Q: The target is the Actinomycetota UPF0301 protein ENK55_05030: MADERSTTGRTGPAVEGSTAGRLLVATPILRDPNFHRTVLLMLEHHEEGALGIVLNRMVDQPVVDLLPAWGPFLAAPGRVFVGGPVQPETAIGIGYRPDSTSDPTWPSVLDGVGLVDLGKEPEEFPDLERLRVFAGYAGWGPGQLEFELAAGSWFVLDGHLGDVFTPKPESLWEEVVGRQRSRVRLYLHHPVDPRMN

The starting nanobody, numbered sequentially like the target, is: DVQLVESGGGVVQPGGSLRLSCVASGYTSPFSVEGWYRQAPGKEREKVAHIYLVGYTRYADSAKGRFTISRDESKNTVYLQMNSLRPEDTAAYYCRAQDEDTFDDYWGQGTLVTVSS

Backbone model:
């Protein structure tokens, strides 16, 4: 799983199309300690593989100590998040640029959310409103994510901007699952209407 | 529930000044007024000024040096001081706020600024 190789966007019988821009939410049967109770934003999903970023694993390292020029833009609490086990020494910026529709060179993955090159100056992103910094990422090889989806390891759910920039990483999994009106909600140990997705 | 109320618009001659205010009320979660936008007739809405949670400010090129965004935490109010006004500043001005947990956007009703001789 922690392979940095991009994989195919092929769909399994239960999920069609790319998961890019959606959330991958660990089900209770997922036992990999790298991903237990994680919520990921999917960045890419194509036939050669997939890339994602874990949203809800924070470490006690202020970003401003490492990247002071980016300080004004940090989403609360301004700490480093662990994005996944691949290349854990690499800093990855995820930013919110609501007005980025005028920049065709910046690939948005979700409603103005996309990668920010932290090697550039903040002035090159004049419309940047929020930033979160991750160490490392999650990767899947060809067919690997599709196999895991078919095995029931992940829910594929719609995300909100507040999920990407959550100020409360410790409660994110429960908040995302709790919003659903489907059998997904049953994992909160409360009865819900199972006829709704 | 959440309401944003802009005020301070009006008619002014070129070179004049206006001060816009945006007052937020009715919020139940952490909530911040973050910026000012404007929309002239027949044009797309554009960001004019932004104030970050830590107090850092940014401006559109058309506003730099003439407009100042500021925040008064005690009054839960955000201001836009507009100086050296030009006819092309004529627009409806809107404040924008976000819920700090959900990132849901909220907009005011707008206040009209007319700059004409």
């Amino acid at each position: 799983m922690a392979d940095e190789r991009s994989t195919t966007g092929r769909t399994g019988p239960a999920v069609e199309g790319s998961t890019a821009g959606r959330l991958l939410v660990a089900t209770p049967i997922l036992r990999d300690p790298n991903f237990h109770r994680t919520v990921l934003l999917m960045l890419e999903h194509h036939e050669e593989g997939a890339l994602g970023i874990v949203l809800n694993r924070m470490v006690d390292q202020p970003v401003v100590d490492l990247l002071p020029a980016w300080g004004p833009f940090l989403a609360a609490p301004g700490r480093v998040f662990v994005g996944g086990p691949v290349q854990p020494e690499t800093a990855i910026g995820i930013g919110y640029r609501p007005d980025s529709t005028s920049d065709p060179t910046w690939p948005s993955v979700l409603d103005g959310v996309g990668l920010v090159d932290l090697g550039k100056e903040p002035e090159e992103f004049p419309d940047l409103e929020r930033l979160r910094v991750f160490a490392g990422y999650a990767g899947w090889g060809p067919g690997q994510l599709e196999f895991e989806l078919a095995a029931g390891s992940w829910f594929v759910l719609d995300g909100h901007l507040g999920d990407v920039f959550t100020p409360k990483p410790e409660s994110l999994w429960e908040e995302v699952v709790g919003r659903q009106r489907s059998r997904v909600r049953l994992y909160l140990h409360h009865p819900v209407d199972p006829r709704m997705n | 529930d959440v309401q944003l109320v802009e005020s301070g618009g009006g008619v002014v001659q070129p070179g004049g000044s206006l001060r816009l205010s945006c007052v937020a009320s009715g919020y139940t979660s952490p909530f911040s007024v973050e910026g000012w936008y404007r929309q002239a007739p027949g044009k797309e809405r554009e960001k004019v000024a932004h104030i970050y949670l830590v107090g850092y400010t940014r401006y559109a090129d058309s506003a730099k040096g003439r407009f100042t965004i500021s925040r008064d935490e005690s009054k839960n109010t955000v201001y836009l001081q507009m100086n050296s006004l030009r006819p092309e500043d004529t627009a409806a001005y809107y404040c924008r706020a976000q819920d700090e947990d959900t990132f849901d956007d909220y907009w005011g009703q707008g206040t009209l600024v007319t700059v004409s001789s």

Every structure and outcome here is a computer prediction, with no binding measured.

Q: How do phenylalanine in place of the binder's Tyr56, leucine in place of Phe103 and glutamate in place of Asp105 alter the interaction?

A: The predicted interaction is diminished. Phe56 still rests on the target's Pro72 and Phe73. Leu103 keeps target Arg130, Leu161 and Phe165 but loses Gly162, and Glu105 gives up a faint touch on Tyr96. No single change can be blamed, and the starting design remains the current lead.

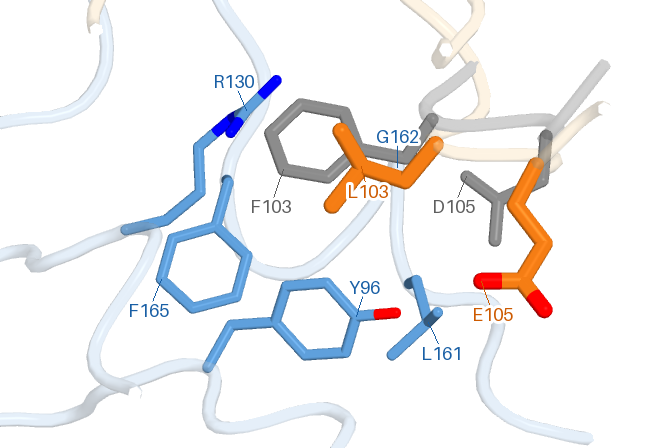
Leucine in place of Phe103 and glutamate in place of Asp105, with old side chains gray, new ones orange and target residues, including Arg130 and Phe165, blue. The close-ups each come from a single predicted structure, whose polar contacts are dashed; some don't hold up in repeat predictions, and the text doesn't count them.

Q: Do leucine in place of Val33, arginine in place of Leu53 and asparagine in place of Gln98 make the binder stick better?

A: Yes, predicted binding improves, and all three carry forward. In CDR3, Asn98 preserves the hydrogen bond to target Arg130. Arg53 only grazes target Ala76, and position 33 still has no lasting contact, so the contacts hardly explain the gain.

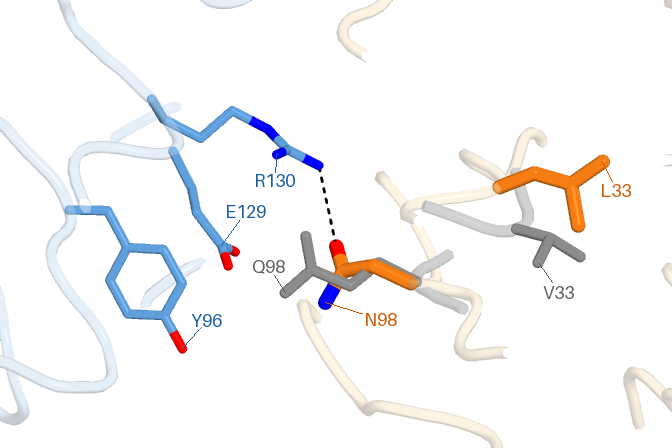
Asparagine in place of Gln98 and leucine in place of Val33, with target Glu129 and Arg130.

Q: Will methionine in place of Glu34, alanine in place of Asn98 and glycine in place of Phe103 make binding worse?

A: Yes, far worse in the prediction, with no reliable placement on the target. The old residues all meet target Arg130, through a salt bridge, a hydrogen bond and packing, respectively. Removing these together probably strips away an anchor.

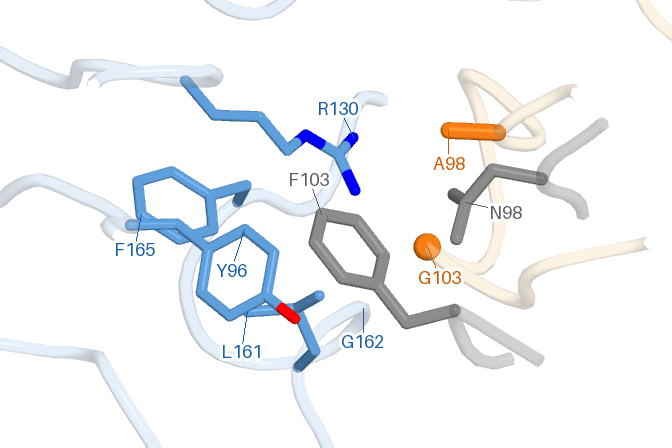
Glycine in place of Phe103 and alanine in place of Asn98, with target Arg130, Leu161 and Phe165.

Q: With histidine in place of Arg53, isoleucine in place of Val54 and glycine in place of Glu100, does the mutant bind less well than the current lead?

A: Yes, less well, as modelled. His53 loses the touch on target Ala76, Ile54 stays against Pro72, and Gly100 brushes Gly162 instead of Pro167. The binder's Asp101 gains hydrogen bonds to target His160 and Gly162, so the cause is unclear.

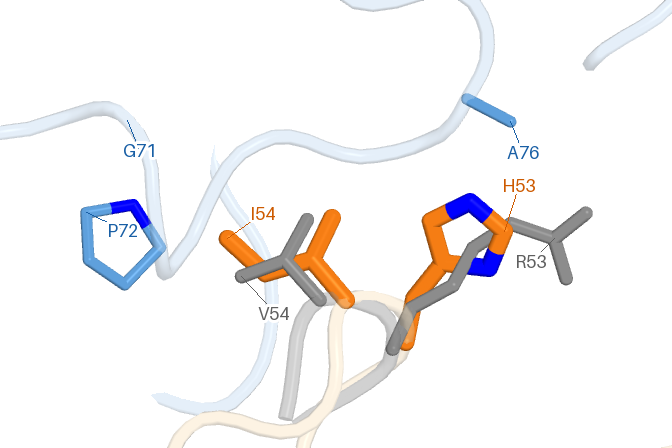
Isoleucine in place of Val54 and histidine in place of Arg53, with target Pro72 and Ala76.

Q: Does phenylalanine in place of Tyr52 strengthen, weaken or preserve binding?

A: It greatly weakens it, by the computed estimate. This CDR2 ring still lies against target Phe73 and Glu129, but without its hydroxyl, the hydrogen bond to the Leu128 backbone disappears. Packing alone seems insufficient here.

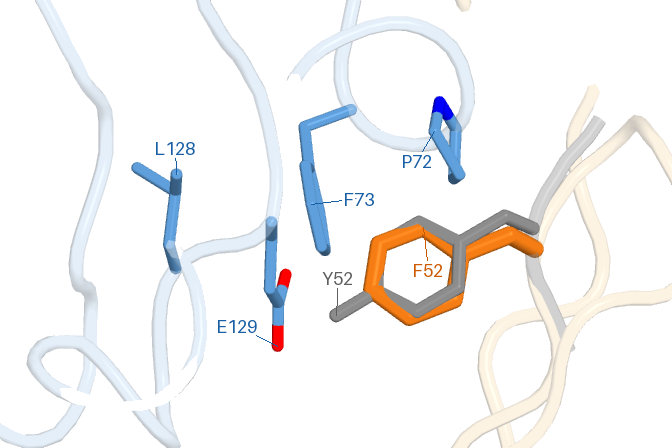
Phenylalanine in place of Tyr52, with target Phe73, Leu128 and Glu129.

Q: How does tryptophan in place of Tyr56 alter the interaction?

A: The modelled interaction is sharply diminished. Both rings contact target Pro72 and Phe73, which leaves the loss unexplained, though the larger indole may fit awkwardly.

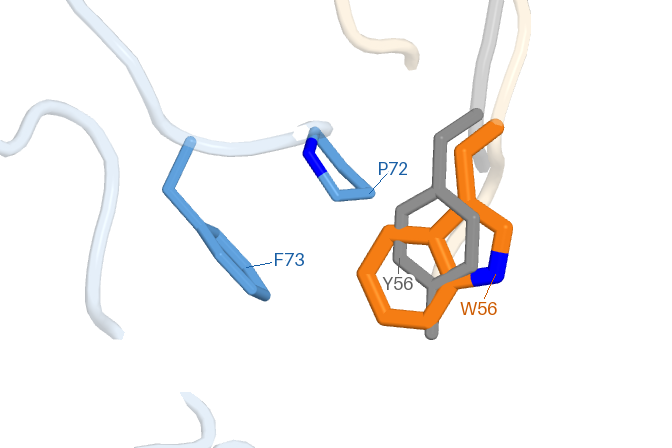
Tryptophan in place of Tyr56, with target Pro72 and Phe73.

Q: Does tyrosine in place of His50 help the binder stick?

A: No, predicted binding stays roughly where it was. Tyr50 still packs against target Glu129, and both it and the binder's Ser32 gain hydrogen bonds to Arg130. Extra bonds may merely replace those made with water. The current lead keeps histidine.

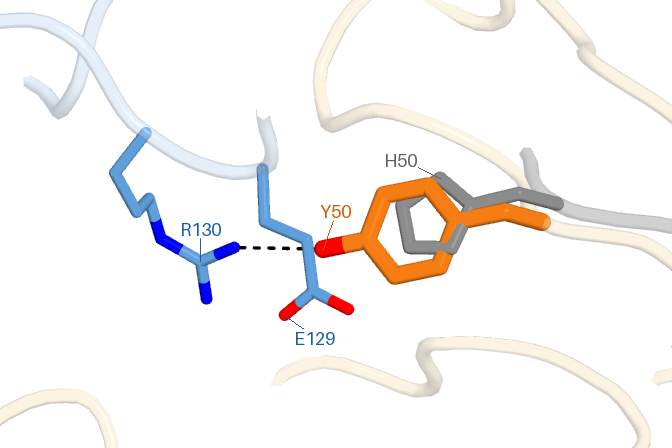
Tyrosine in place of His50, with target Glu129 and Arg130.

Q: Will asparagine in place of Tyr52, leucine in place of Val54 and methionine in place of Phe103 make binding worse?

A: No, it is predicted to be about equal, and the current lead stands. The binder shifts: Asn52 trades the Leu128 bond for bonds to the target backbone at Gly71 and Pro72, while Leu54 moves from Pro72 to Leu74, Ala76 and Pro77. Met103 keeps phenylalanine's partners. The new contacts may offset the lost ones.

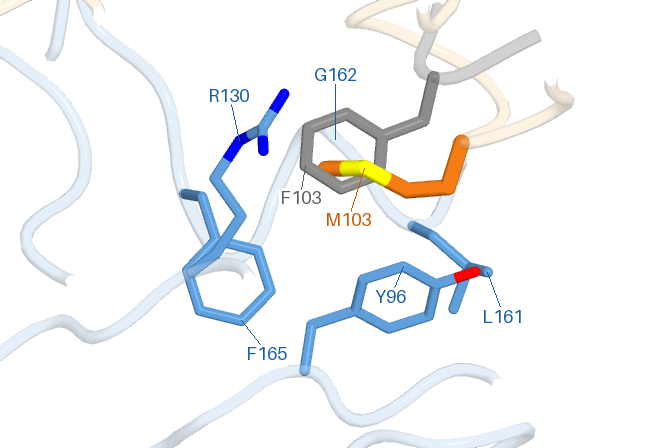
Methionine in place of Phe103, with target Tyr96, Arg130, Leu161, Gly162 and Phe165.

Q: With phenylalanine in place of Val54, does the mutant bind less well than the current lead?

A: No, it is predicted to bind better and becomes the current lead. Valine touches target Pro72, whereas the ring reaches Val64 and Gly71. The binder's Tyr52 and Arg53 now settle against Pro72, with Arg53 adding a backbone hydrogen bond. A larger nonpolar side chain plausibly seats CDR2 more snugly.

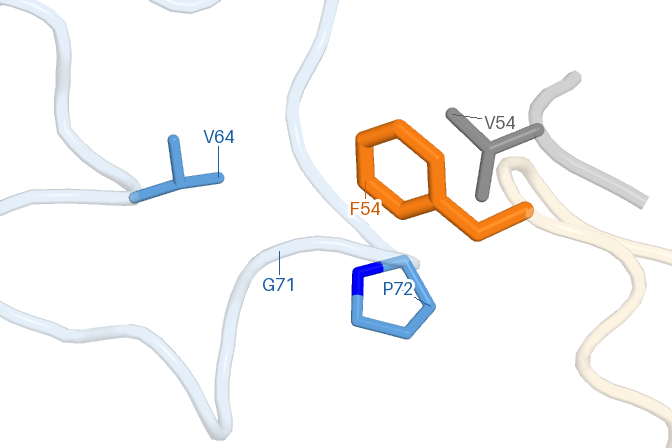
Phenylalanine in place of Val54, with target Val64, Gly71 and Pro72.

Q: What is your estimate for phenylalanine in place of Tyr52, asparagine in place of Tyr56 and aspartate in place of Arg96?

A: Predicted binding weakens severely, and no dependable pose emerges. Phe52 is already costly alone. Asn56 removes a ring from target Pro72 and Phe73, and Asp96 replaces the salt bridge to target Glu129 with a potentially repulsive charge.

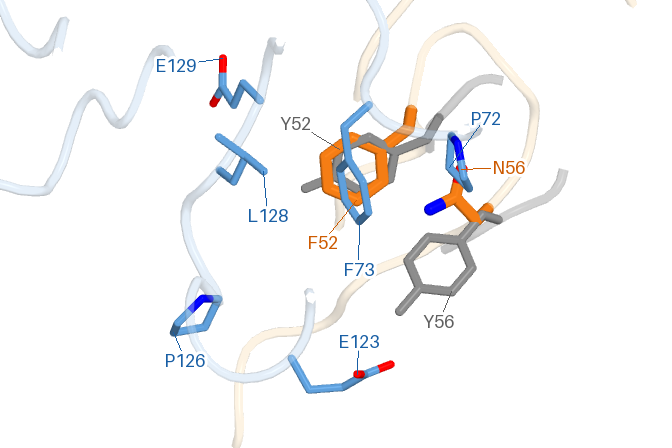
Phenylalanine in place of Tyr52 and asparagine in place of Tyr56, overlaid on the earlier pose with target Phe73 and Leu128.

Q: How do glycine in place of Ser32, lysine in place of Tyr52 and proline in place of Asp101 alter the interaction?

A: It is greatly diminished in the prediction. Lys52 bonds to the target's Glu129 backbone but loses tyrosine's packing and Leu128 bond, and brings positive charge near Arg130. Gly32 no longer grazes Arg130, and Pro101 forfeits a salt bridge to target Lys168. The binder's Glu34 also loses its bridge to Arg130. Any of these may contribute.

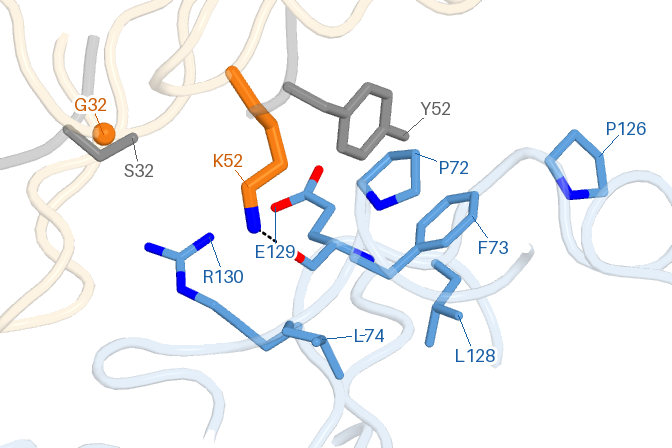
Lysine in place of Tyr52 and glycine in place of Ser32, with target Leu128, Glu129 and Arg130.

Q: Do lysine in place of Arg53, histidine in place of Tyr56 and leucine in place of Phe103 improve binding?

A: No, modelled binding is about the same, so none is kept. Lys53 exchanges hydrogen bonds to target Pro72 and Leu74 for packing on Ala76. His56 and Leu103 retain their predecessors' partners, suggesting that a smaller ring and a nonaromatic hydrophobe can serve in this combination.

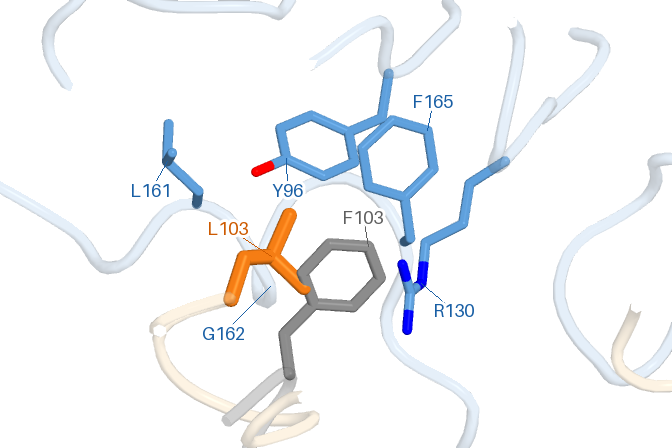
Leucine in place of Phe103, with target Tyr96, Arg130, Leu161 and Phe165.

Q: Will methionine in place of Tyr56, aspartate in place of Asn98 and aspartate in place of Glu100 make binding worse?

A: Yes, much worse by prediction, with no trustworthy pose. Glu100 only skims the target, so likelier causes are losing the ring against target Pro72 and Phe73, or charging position 98, whose partner Arg130 adjoins the acidic Glu129.

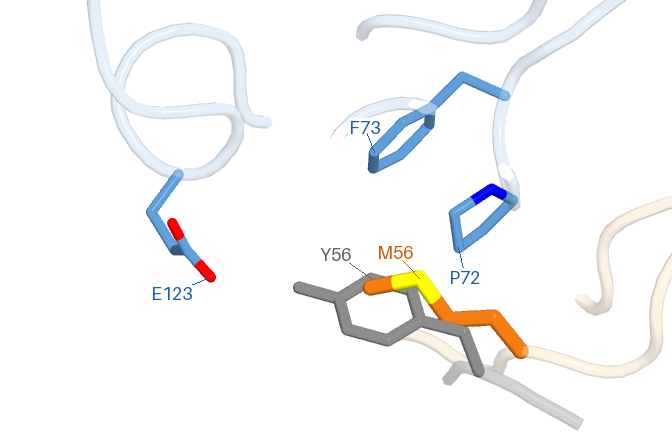
Methionine in place of Tyr56, with target Pro72, Phe73 and Glu123.

Q: With valine in place of Tyr52, aspartate in place of Asn98 and tryptophan in place of Phe103, does the mutant bind less well?

A: Yes, far less well as computed, and its placement is uncertain. Valine cannot supply tyrosine's bond to target Leu128, and tryptophan may crowd the patch around target Leu161 and Phe165. Asp98 is again suspect, but never appears alone.

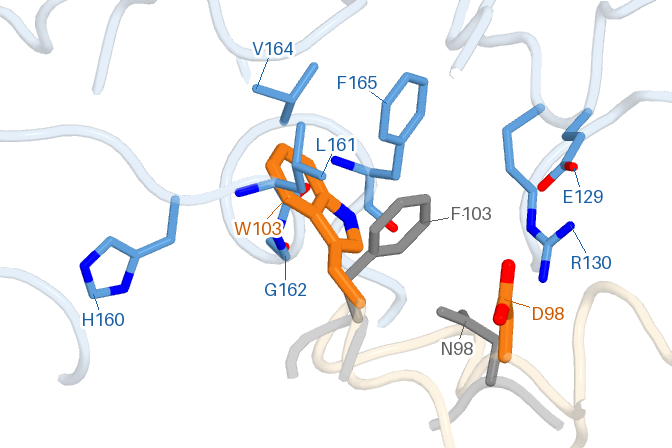
Tryptophan in place of Phe103 and aspartate in place of Asn98, overlaid on the earlier pose with target Arg130 and Phe165.

Q: Does serine in place of Tyr56 strengthen, weaken or preserve binding?

A: It weakens predicted binding considerably. Serine touches target Pro72 but loses Phe73, and the binder's Arg53 loses its hydrogen bonds to Pro72 and Leu74. With the tryptophan result, this suggests that position 56 needs a moderately sized ring.

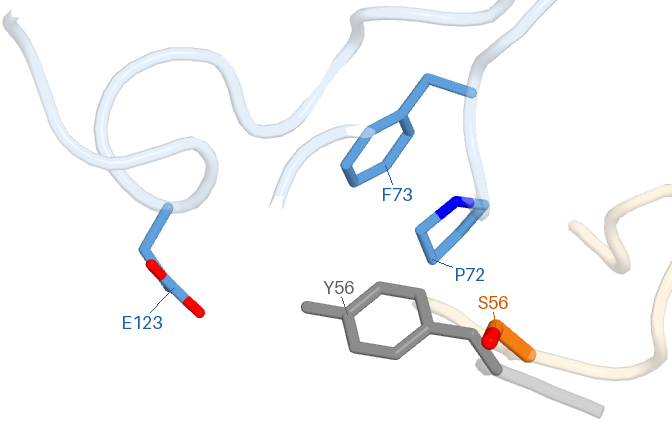
Serine in place of Tyr56, with target Pro72 and Phe73.

Q: How does aspartate in place of Arg58 alter the interaction?

A: The predicted interaction is drastically diminished, leaving no credible pose. Arg58 in CDR2 lies against target Phe73 and Pro126 and hydrogen-bonds to the backbone of Pro122, Phe125 and Pro126. Short, negative aspartate cannot donate those bonds, which probably explains the loss.

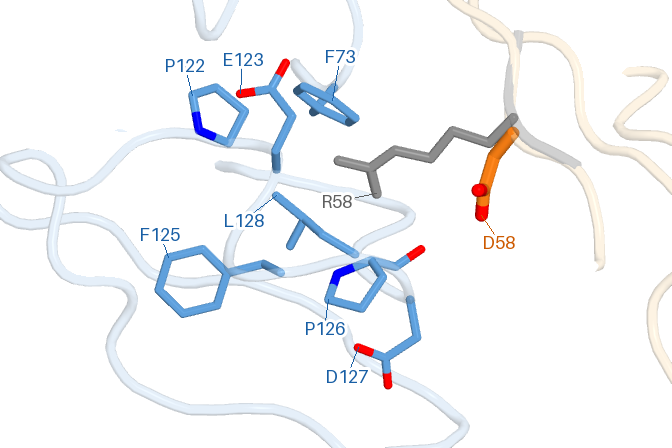
Aspartate in place of Arg58, overlaid on the earlier pose with target Pro122, Phe125 and Pro126.

Q: Does tyrosine in place of Arg53 make the binder stick better?

A: Yes, predicted binding improves, and tyrosine is kept. It rests on target Ala76, giving up the hydrogen bonds to Pro72 and Leu74. The binder's Phe54 moves from target Gly71 to Leu74 and Gly78, and Tyr52 shifts its packing from Pro72 to Leu128. Paired rings may suit this largely nonpolar loop.

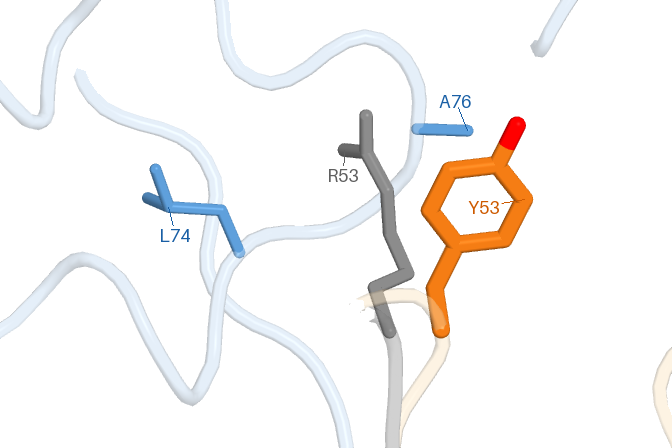
Tyrosine in place of Arg53, with the old binder overlaid on the new pose beside target Leu74 and Ala76.

Q: Which design is best overall?

A: That mutant, carrying Leu33, Tyr53, Phe54 and Asn98. It is predicted to bind far better than the starting design, with a confidently modelled interface.

Its sequence is: DVQLVESGGGVVQPGGSLRLSCVASGYTSPFSLEGWYRQAPGKEREKVAHIYYFGYTRYADSAKGRFTISRDESKNTVYLQMNSLRPEDTAAYYCRANDEDTFDDYWGQGTLVTVSS

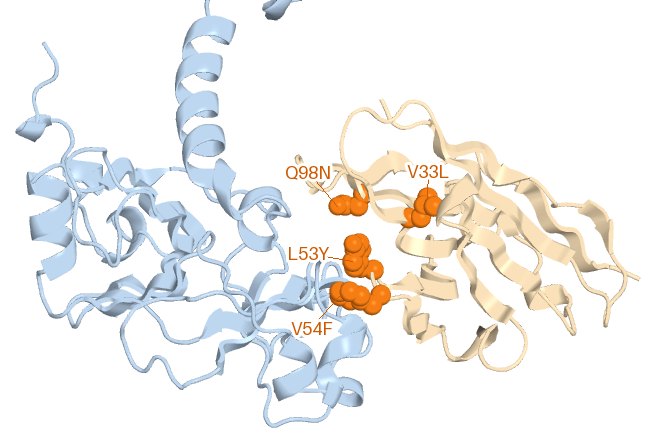
The final complex, with the target pale blue, the binder pale orange and side chains that differ from the start as orange spheres.

Q: What does this target want from a binder?

A: The predictions favor an aromatic CDR2 along the target's loop from Pro72 to Gly78, with tyrosine at 53, phenylalanine at 54 and a medium ring such as tyrosine at 56. They also favor hydrogen bonds to the target backbone from Tyr52 and Arg58.

The target's charged residues have complementary partners, though none is tested alone: binder Lys47 and Arg96 for Glu129, Glu34 and neutral Asn98 for Arg130, and Asp101 for Lys168. Position 103 appears to want a sizeable hydrophobe against target Leu161 and Phe165, with leucine or methionine tolerated in some combinations.

The clearest things to avoid are phenylalanine at 52, tryptophan or serine at 56 and aspartate at 58. Removing several partners of target Arg130 together is also predicted to be very costly.